The target is the toxin CcdB from Alphaproteobacteria.

Target sequence: MAQFDVYRNRNTASREAIPYFLLLQHEVIETRALRVVVPLVPLSRAELPISRLNPIFEIEERKFILSMLEIAGISTSFLGGDIVTSLSHRRDEIIAAVDFLVTGI

Starting antibody Fv, with heavy and light chains each numbered sequentially: VH: EVQLQQSGAELVRAGSSVKMSCKASGYTFTDYDMNWVKQRPGQGLEWIGYIYPDDGETKYNEKFKGKTTLTVDKSSSTAYMQLRSLTSEDSAVYFCARTNLELFSHAMDYWGQGTTLTVSS VL: DIQMTQTTSSLSASLGDRVTISCRASQDIRNFLNWYQQKPDGTVSLLIYYASRLQSGVPSRFSGSGSGTDYSLTISNLEQEDIATYFCQQGLKSPRTFGGGTKLEIK

Structure prediction before any mutation:
């Protein structure tokens, strides 16, 4: 589980609305039970206010929106056993969205 | 403290089936994948697959698909592995081991003591 | 389908020696590399995870290094209790795969 890896949501109550989580936490930060993640939600269900805040990714041949306002610490028990894909090739967009959330710049 | 206690040694006839167990304690059983690993005498380790205890989701090494069935009993915090159509190639030590996602590399941080299976003709 | 190779199957060394065990992956595994110790009684334990991070309770004379496809385990100041077989394992993809192991013996 490394930064910018994508995992399936294992919580059956929420996984239709939130199929995946993006791991945002850097692996230098070792925490016991929680990881900082951002939900990836289906494009068809998104209300898209700001594109800088909510970049779009293709995961398993479908488009998803990174729902940055829903950044959260979640239990690792909600993450699937395998990495679905890595979004590290788009790290600059993801970090820019975090910077925009936190600083407005 | 995390412990994985496996069932005792088995001596079984070729062609039959066997079911061995791995009882977990010291952690929330449903939060961690349980892996099974095979070791033939004097040989390396082979990953068989894992089961996610919360919903019973399994993933198998293709080599063992059809040979093995992984199940759990959540009420007793116990994982099971059934091996069918036994041959002498199934004689080995079998380990259970849990995956710890907190370790980033999907490492198996705790292992059972192993169950020795001997298949006789 | 990631192959893990430990070219040295056995190794003899003296107490106090520094030994290095090598492991190669057939493709980049992004430091998803774990090291396990199997004692003569068959007990298996995790030593190193994520290529270089020491598991809790493991002596600091153990260290891991490497990246990409090439990894190594180093044991400094070899002790009698270090008699064991050492396996590398990749955790990046299913199926999880292990190296063939390196058996360490004390002269």
């Amino acid at each position: 589980m490394a930064q910018f890896d994508v995992y399936r949501n294992r919580n059956t109550a929420s996984r239709e609305a939130i199929p995946y989580f993006l791991l945002l936490q850097h692996e230098v930060i070792e925490t016991r039970a929680l990881r900082v993640v951002v939900p990836l939600v289906p494009l068809s269900r998104a209300e898209l206010p700001i594109s800088r805040l909510n970049p779009i990714f293709e995961i398993e041949e479908r488009k998803f929106i990174l729902s940055m306002l829903e950044i959260a610490g979640i239990s690792t028990s909600f993450l699937g056993g395998d990495i679905v894909t890595s979004l590290s090739h788009r790290r600059d967009e993801i970090i820019a969205a975090v910077d925009f959330l936190v600083t407005g710049i | 403290e995390v412990q994985l206690q496996q069932s005792g040694a088995e001596l079984v006839r070729a062609g039959s089936s066997v079911k061995m167990s791995c009882k977990a304690s010291g952690y929330t059983f449903t939060d961690y994948d349980m892996n099974w690993v095979k070791q033939r005498p004097g040989q390396g380790l082979e990953w068989i697959g894992y089961i996610y205890p919360d919903d019973g989701e399994t993933k198998y090494n293709e080599k063992f698909k059809g040979k093995t069935t992984l199940t759990v009993d959540k009420s007793s915090s116990t994982a099971y592995m059934q091996l069918r159509s036994l041959t002498s190639e199934d004689s080995a030590v079998y380990f259970c081991a849990r995956t710890n996602l907190e370790l980033f590399s999907h490492a198996m941080d705790y292992w059972g003591q192993g169950t020795t299976l001997t298949v006789s003709s | 389908d990631i192959q893990m190779t430990q070219t040295t199957s056995s190794l003899s060394a003296s107490l106090g020696d520094r030994v290095t065990i090598s492991c190669r992956a057939s493709q980049d595994i992004r430091n998803f590399l774990n090291w396990y110790q199997q004692k003569p009684d068959g007990t298996v334990s995790l030593l190193i995870y994520y290529a270089s991070r020491l598991q809790s309770g493991v002596p600091s004379r153990f260290s891991g290094s490497g990246s990409g496809t090439d990894y190594s385990l180093t044991i400094s100041n070899l002790e009698q209790e270090d008699i064991a077989t050492y396996f590398c394992q990749q955790g990046l993809k299913s199926p999880r795969t292990f190296g063939g192991g390196t058996k360490l013996e004390i002269k």

Nothing here is measured: all structures and effects on binding are model predictions.

If we introduce heavy L101K in CDR-H3, the model predicts tighter binding. Lysine keeps leucine's contacts with target M1 and T76 and adds a hydrogen bond to the target L79 backbone, while heavy Y50 gains contact and a hydrogen bond with target D82. These additions apparently outweigh placing a positive charge near target R10. The mutant becomes the incumbent.

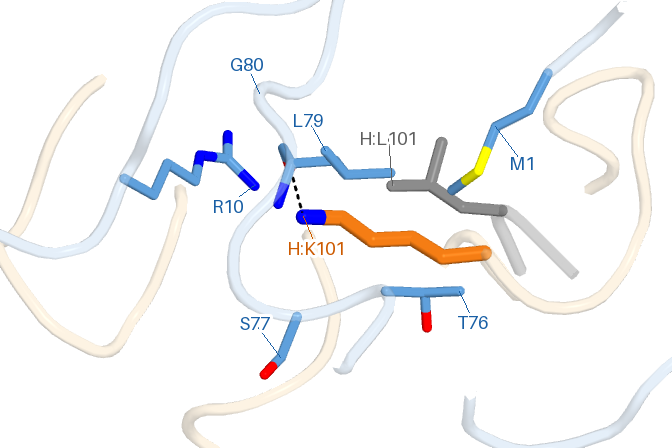
Heavy L101K near target M1, R10, T76 and L79, with the old side chain gray, the new one orange and target residues blue. Here and below, any dashes link polar atoms that lie close in one sampled model; the text follows the consensus of the predictions, so the two can differ.

Heavy E102N with light R53L appears unfavorable to predicted binding, and the incumbent stays. In CDR-H3, asparagine retains the contacts with target R32 and R35 and adds hydrogen bonds to target T76 and the R32 backbone. In CDR-L2, leucine only grazes target E30, giving up arginine's salt bridge there and its hydrogen bond to the target E27 backbone. Losing that charge pair is a plausible cause, though the mutations are not separated.

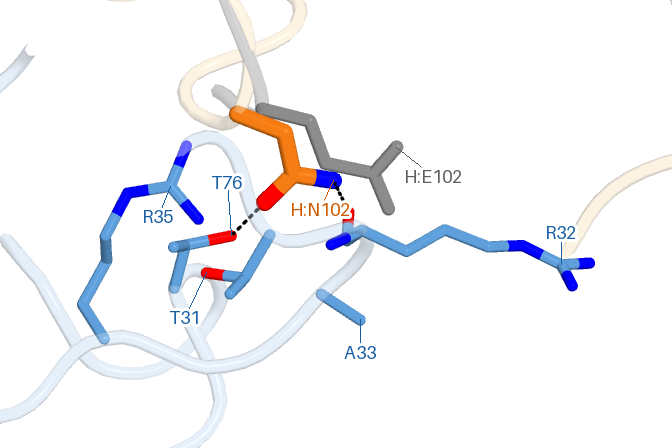
Heavy E102N with target R32, R35 and T76.

Incorporating heavy H106Y in CDR-H3 is expected to reduce affinity, so histidine is kept. Histidine hydrogen-bonds to target Y7 and rests against Y7 and I83. Tyrosine reaches target M1, G81, D82 and the G80 backbone, but loses the Y7 hydrogen bond and the I83 contact. Heavy K59 also loses its salt bridge to target D82, suggesting that the larger ring disturbs its surroundings.

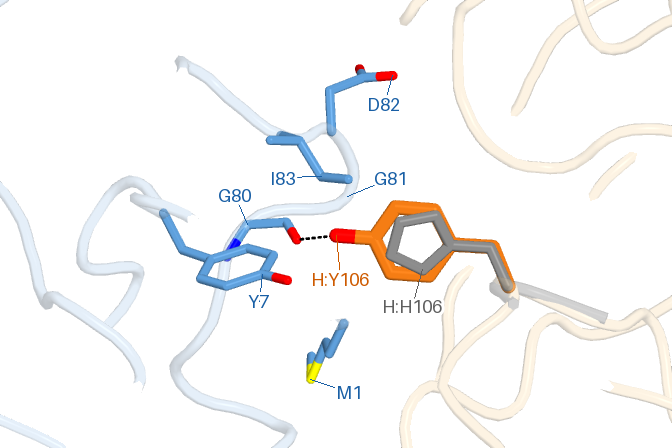
Heavy H106Y with target Y7, G80, G81, D82 and I83.

The variant carrying heavy Y50L and heavy E102Y is predicted to bind far less tightly than the incumbent and is discarded. Leucine removes a CDR-H2 ring that lies against target G81 and D82 and hydrogen-bonds to D82. Tyrosine replaces an acid beside target R32 and R35 with a bulky neutral group. The model cannot place this mutant reliably, so its contacts are unknown and neither mutation can be singled out.

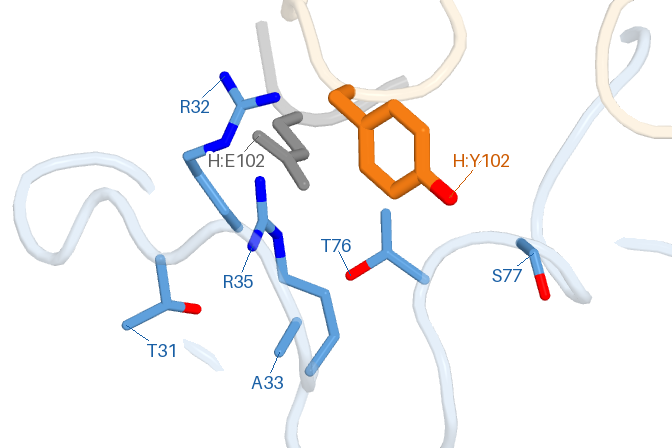
Heavy E102Y with target R32, R35 and T76.

Heavy Y50T alone is flagged for a large predicted affinity loss and is not retained. Again no dependable pose emerges. Threonine has a hydroxyl but is probably too short to replace tyrosine's cover over target G81 or its hydrogen bond to D82. Shrinking this one side chain is enough to unsettle the modelled complex.

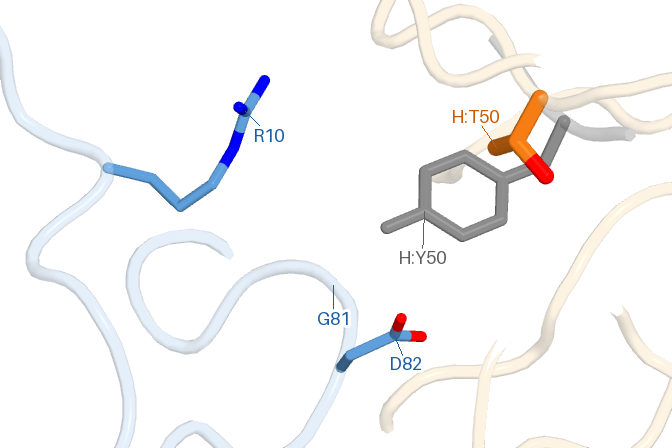
Heavy Y50T with target R10, G81 and D82.

As for light Y50I in CDR-L2, the binder ends up binding far worse in the prediction, leaving the incumbent unchanged. Tyrosine both lies against target E27 and hydrogen-bonds to it. The mutant's pose is uncertain, but a short, branched aliphatic group is likely a poor substitute for a broad aromatic face.

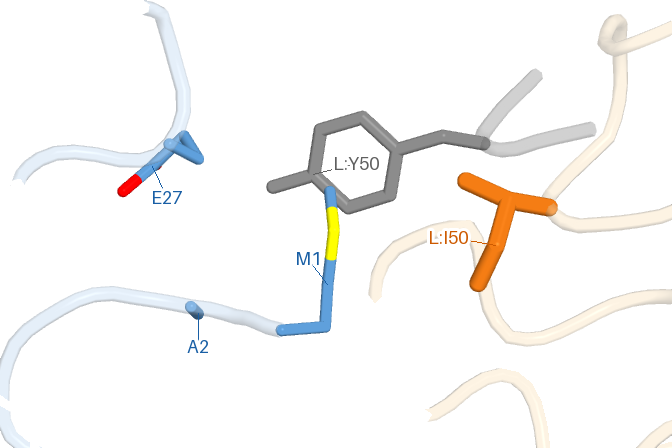
Light Y50I with target M1, A2 and E27.

If we introduce heavy Y50W and heavy Y52F in CDR-H2, we see tighter computed binding, and both carry forward. Tryptophan preserves the contacts with target G81 and D82, including the D82 hydrogen bond. Phenylalanine stays against target R10 but loses the hydrogen bond to the target S77 backbone, and heavy K101 loses contact with target M1. These changes do not explain the gain. The larger indole may cover the surface better, but its effect is not isolated.

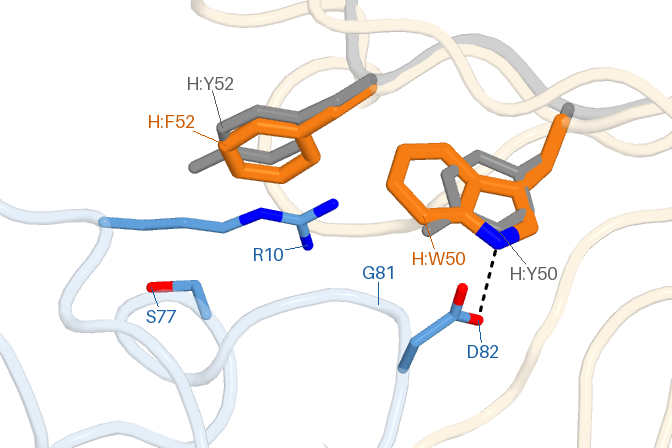
Heavy Y50W and Y52F with target R10, S77, G81 and D82.

Light R96L in CDR-L3 seems unfavorable to modelled binding and is rejected. Arginine forms a salt bridge with target D82 and a hydrogen bond to the target G81 backbone, whereas leucine makes no lasting contact. Heavy W50 also loses its hold on target D82, and heavy F104 its contact with target R35. The arginine therefore seems to support neighboring interactions as well as supplying charge.

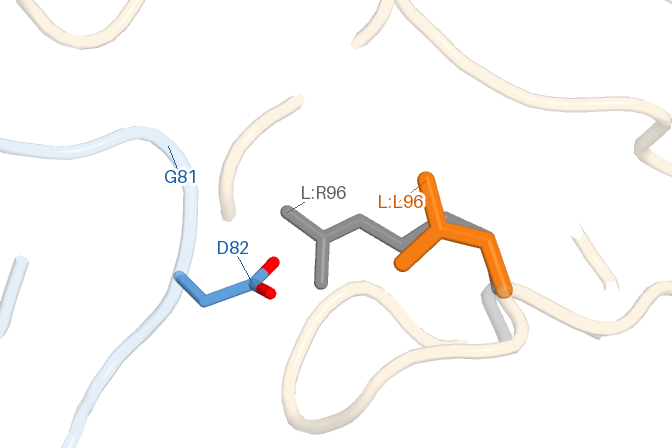
Light R96L with target G81 and D82.

Incorporating light R30K and light S94I is predicted to reduce affinity sharply, and neither is kept. In CDR-L1, arginine forms a salt bridge with target D5 and hydrogen-bonds to the target M1 backbone. In CDR-L3, serine hydrogen-bonds to target D82. Lysine keeps the charge without the branched guanidinium group, and isoleucine has no hydroxyl. Either could matter, and the model gives no trustworthy pose to distinguish them.

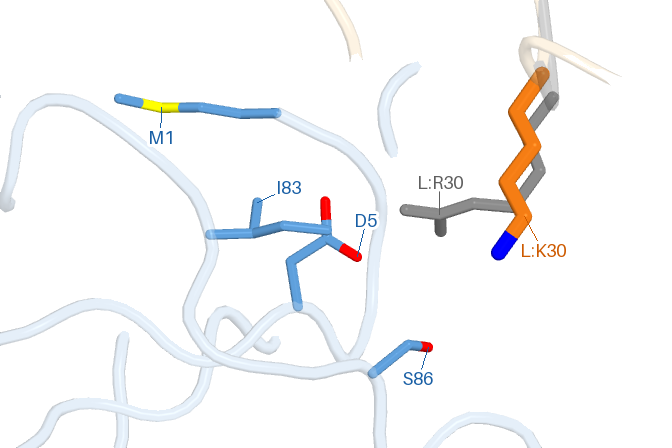
Light R30K with target M1, D5, I83 and S86.

The variant with heavy H106M and light R30I is computed to bind far less tightly than the incumbent, which stands. Methionine lacks the imidazole that hydrogen-bonds to target Y7, and isoleucine cannot form a salt bridge with target D5. Removing both polar anchors may account for the result, although the mutant's placement is too uncertain to confirm this.

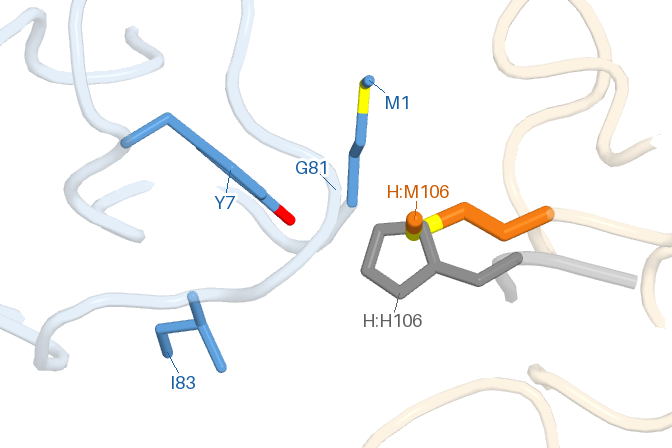
Heavy H106M with target M1, Y7, G81 and I83.

Heavy K101T with heavy F104S, both in CDR-H3, is flagged for a large predicted loss of affinity and is dropped. Threonine trades lysine's hydrogen bonds with target L79 and R35 for one to the T76 backbone. Serine hydrogen-bonds to target E30 and, through its backbone, to M1, but gives up the ring's packing against target A2, L23, E27 and R35. Heavy W50, heavy H106 and light R96 also lose contacts. The new polar bonds probably cannot repay the lost bulk, though each mutation's share is unknown.

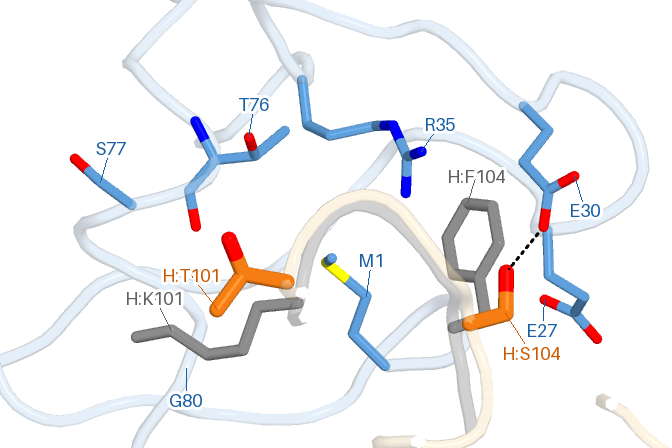
Heavy K101T and F104S with target M1, E27, E30, R35 and T76.

As for light F32L with light L92V, predicted binding ends up far worse, and the incumbent remains. The CDR-L1 phenylalanine sits against target A2 and I83, which its leucine replacement only brushes. Position 92 in CDR-L3 has marginal contact with target I83 before and after. Heavy F104 loses target R35, and new contacts from heavy K101 and light R53 do not compensate. The missing ring is the likelier cause, but it is not tested alone.

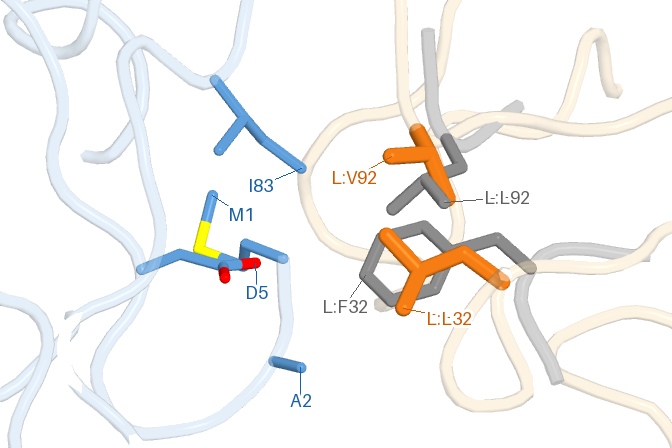
Light F32L and L92V with target M1, A2, D5 and I83.

If we introduce heavy E102D and light Y50W, the model predicts tighter binding, and this mutant becomes the incumbent. The shorter acid keeps its contacts with target R32 and R35 and adds hydrogen bonds to target T76 and the A33 backbone. Tryptophan exchanges tyrosine's hydrogen bonds to target M1, A2 and E27 for packing against all three, while heavy K101 loses its bond to target L79. Either mutation may drive the gain. Together with the isoleucine result, this suggests that light position 50 needs aromatic surface more than a hydroxyl.

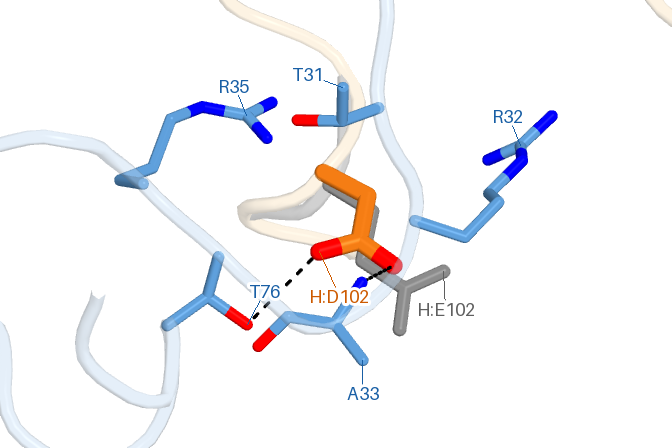
Heavy E102D with target R32, A33, R35 and T76.

Heavy D55N with light R30W appears strongly unfavorable to predicted binding and is set aside. In CDR-H2, asparagine gives up the salt bridge to target R15. Tryptophan finds no stable contact to replace arginine's bonds to target D5 and M1. Heavy F104 gains a backbone bond to target M1 but loses A2, and light Y49 and W50 lose interactions with target E30 and M1, respectively. Breaking two salt bridges at once is the likely cost.

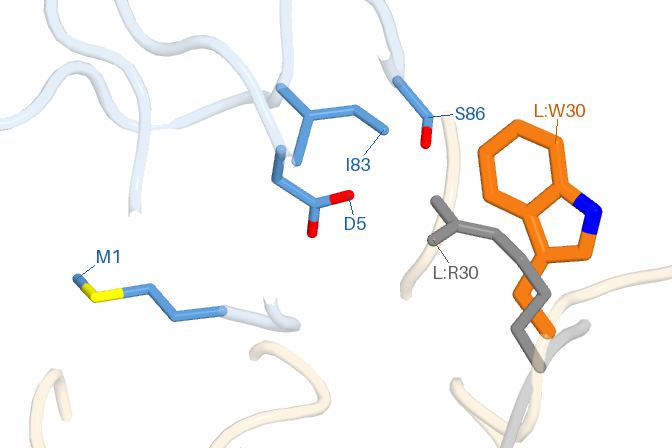
Light R30W with target M1, D5, I83 and S86.

Incorporating light L92S is expected to reduce affinity, so leucine stays. Both side chains only skim target I83, and direct contact does not explain the result. Heavy K101 regains its hydrogen bond to target L79, but light S94 loses its bond to target D82. Leucine may therefore help hold CDR-L3 in shape.

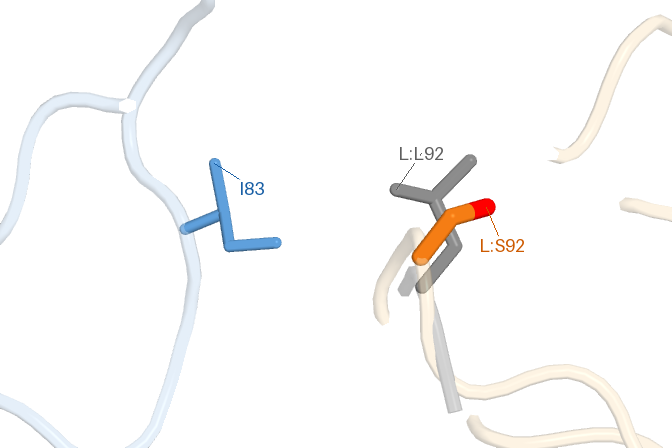
Light L92S with target I83.

The best design carries heavy Y50W, Y52F, L101K and E102D with light Y50W. It is predicted to bind far better than the starting antibody, with a confidently modelled interface.

Final sequence: VH: EVQLQQSGAELVRAGSSVKMSCKASGYTFTDYDMNWVKQRPGQGLEWIGWIFPDDGETKYNEKFKGKTTLTVDKSSSTAYMQLRSLTSEDSAVYFCARTNKDLFSHAMDYWGQGTTLTVSS VL: DIQMTQTTSSLSASLGDRVTISCRASQDIRNFLNWYQQKPDGTVSLLIYWASRLQSGVPSRFSGSGSGTDYSLTISNLEQEDIATYFCQQGLKSPRTFGGGTKLEIK

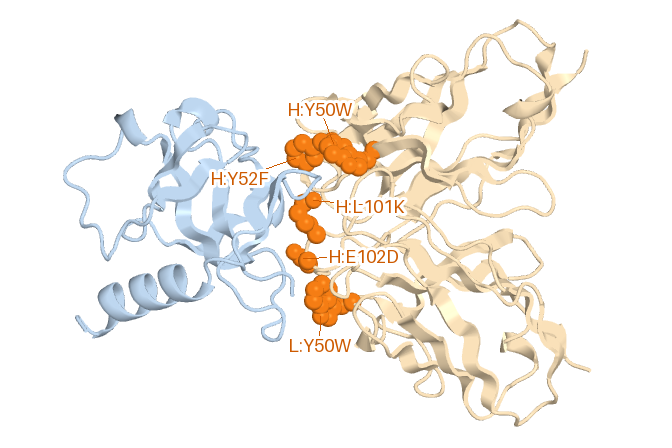
The whole final complex, with the target pale blue, the binder pale orange and side chains that differ from the start as orange spheres.

The predictions favor a binder that meets this target's charges with opposite ones. Target D82 is held by heavy K59 and light R96, with hydrogen bonds from heavy W50 and light S94. Light R30 pairs with target D5, light R53 with E30, heavy D33 and E57 with R10, and heavy D55 with R15. Of the charged residues in these pairs, only light R96 is tested alone. In CDR-H3, the model favors lysine at heavy 101 near the target L79–G80 backbone, despite nearby R10, and histidine at heavy 106 against target Y7. A short acid at heavy 102 fits beside target R32 and T76, though its benefit is not isolated.

The predictions also favor aromatic rings at heavy 50 over target G81 and D82, at light 50 and heavy 104 around target A2 and E27, and at light 32 against target I83. They argue against shrinking these rings, neutralizing the salt bridges, enlarging heavy H106 to tyrosine, or trimming light L92 merely because it makes little direct contact.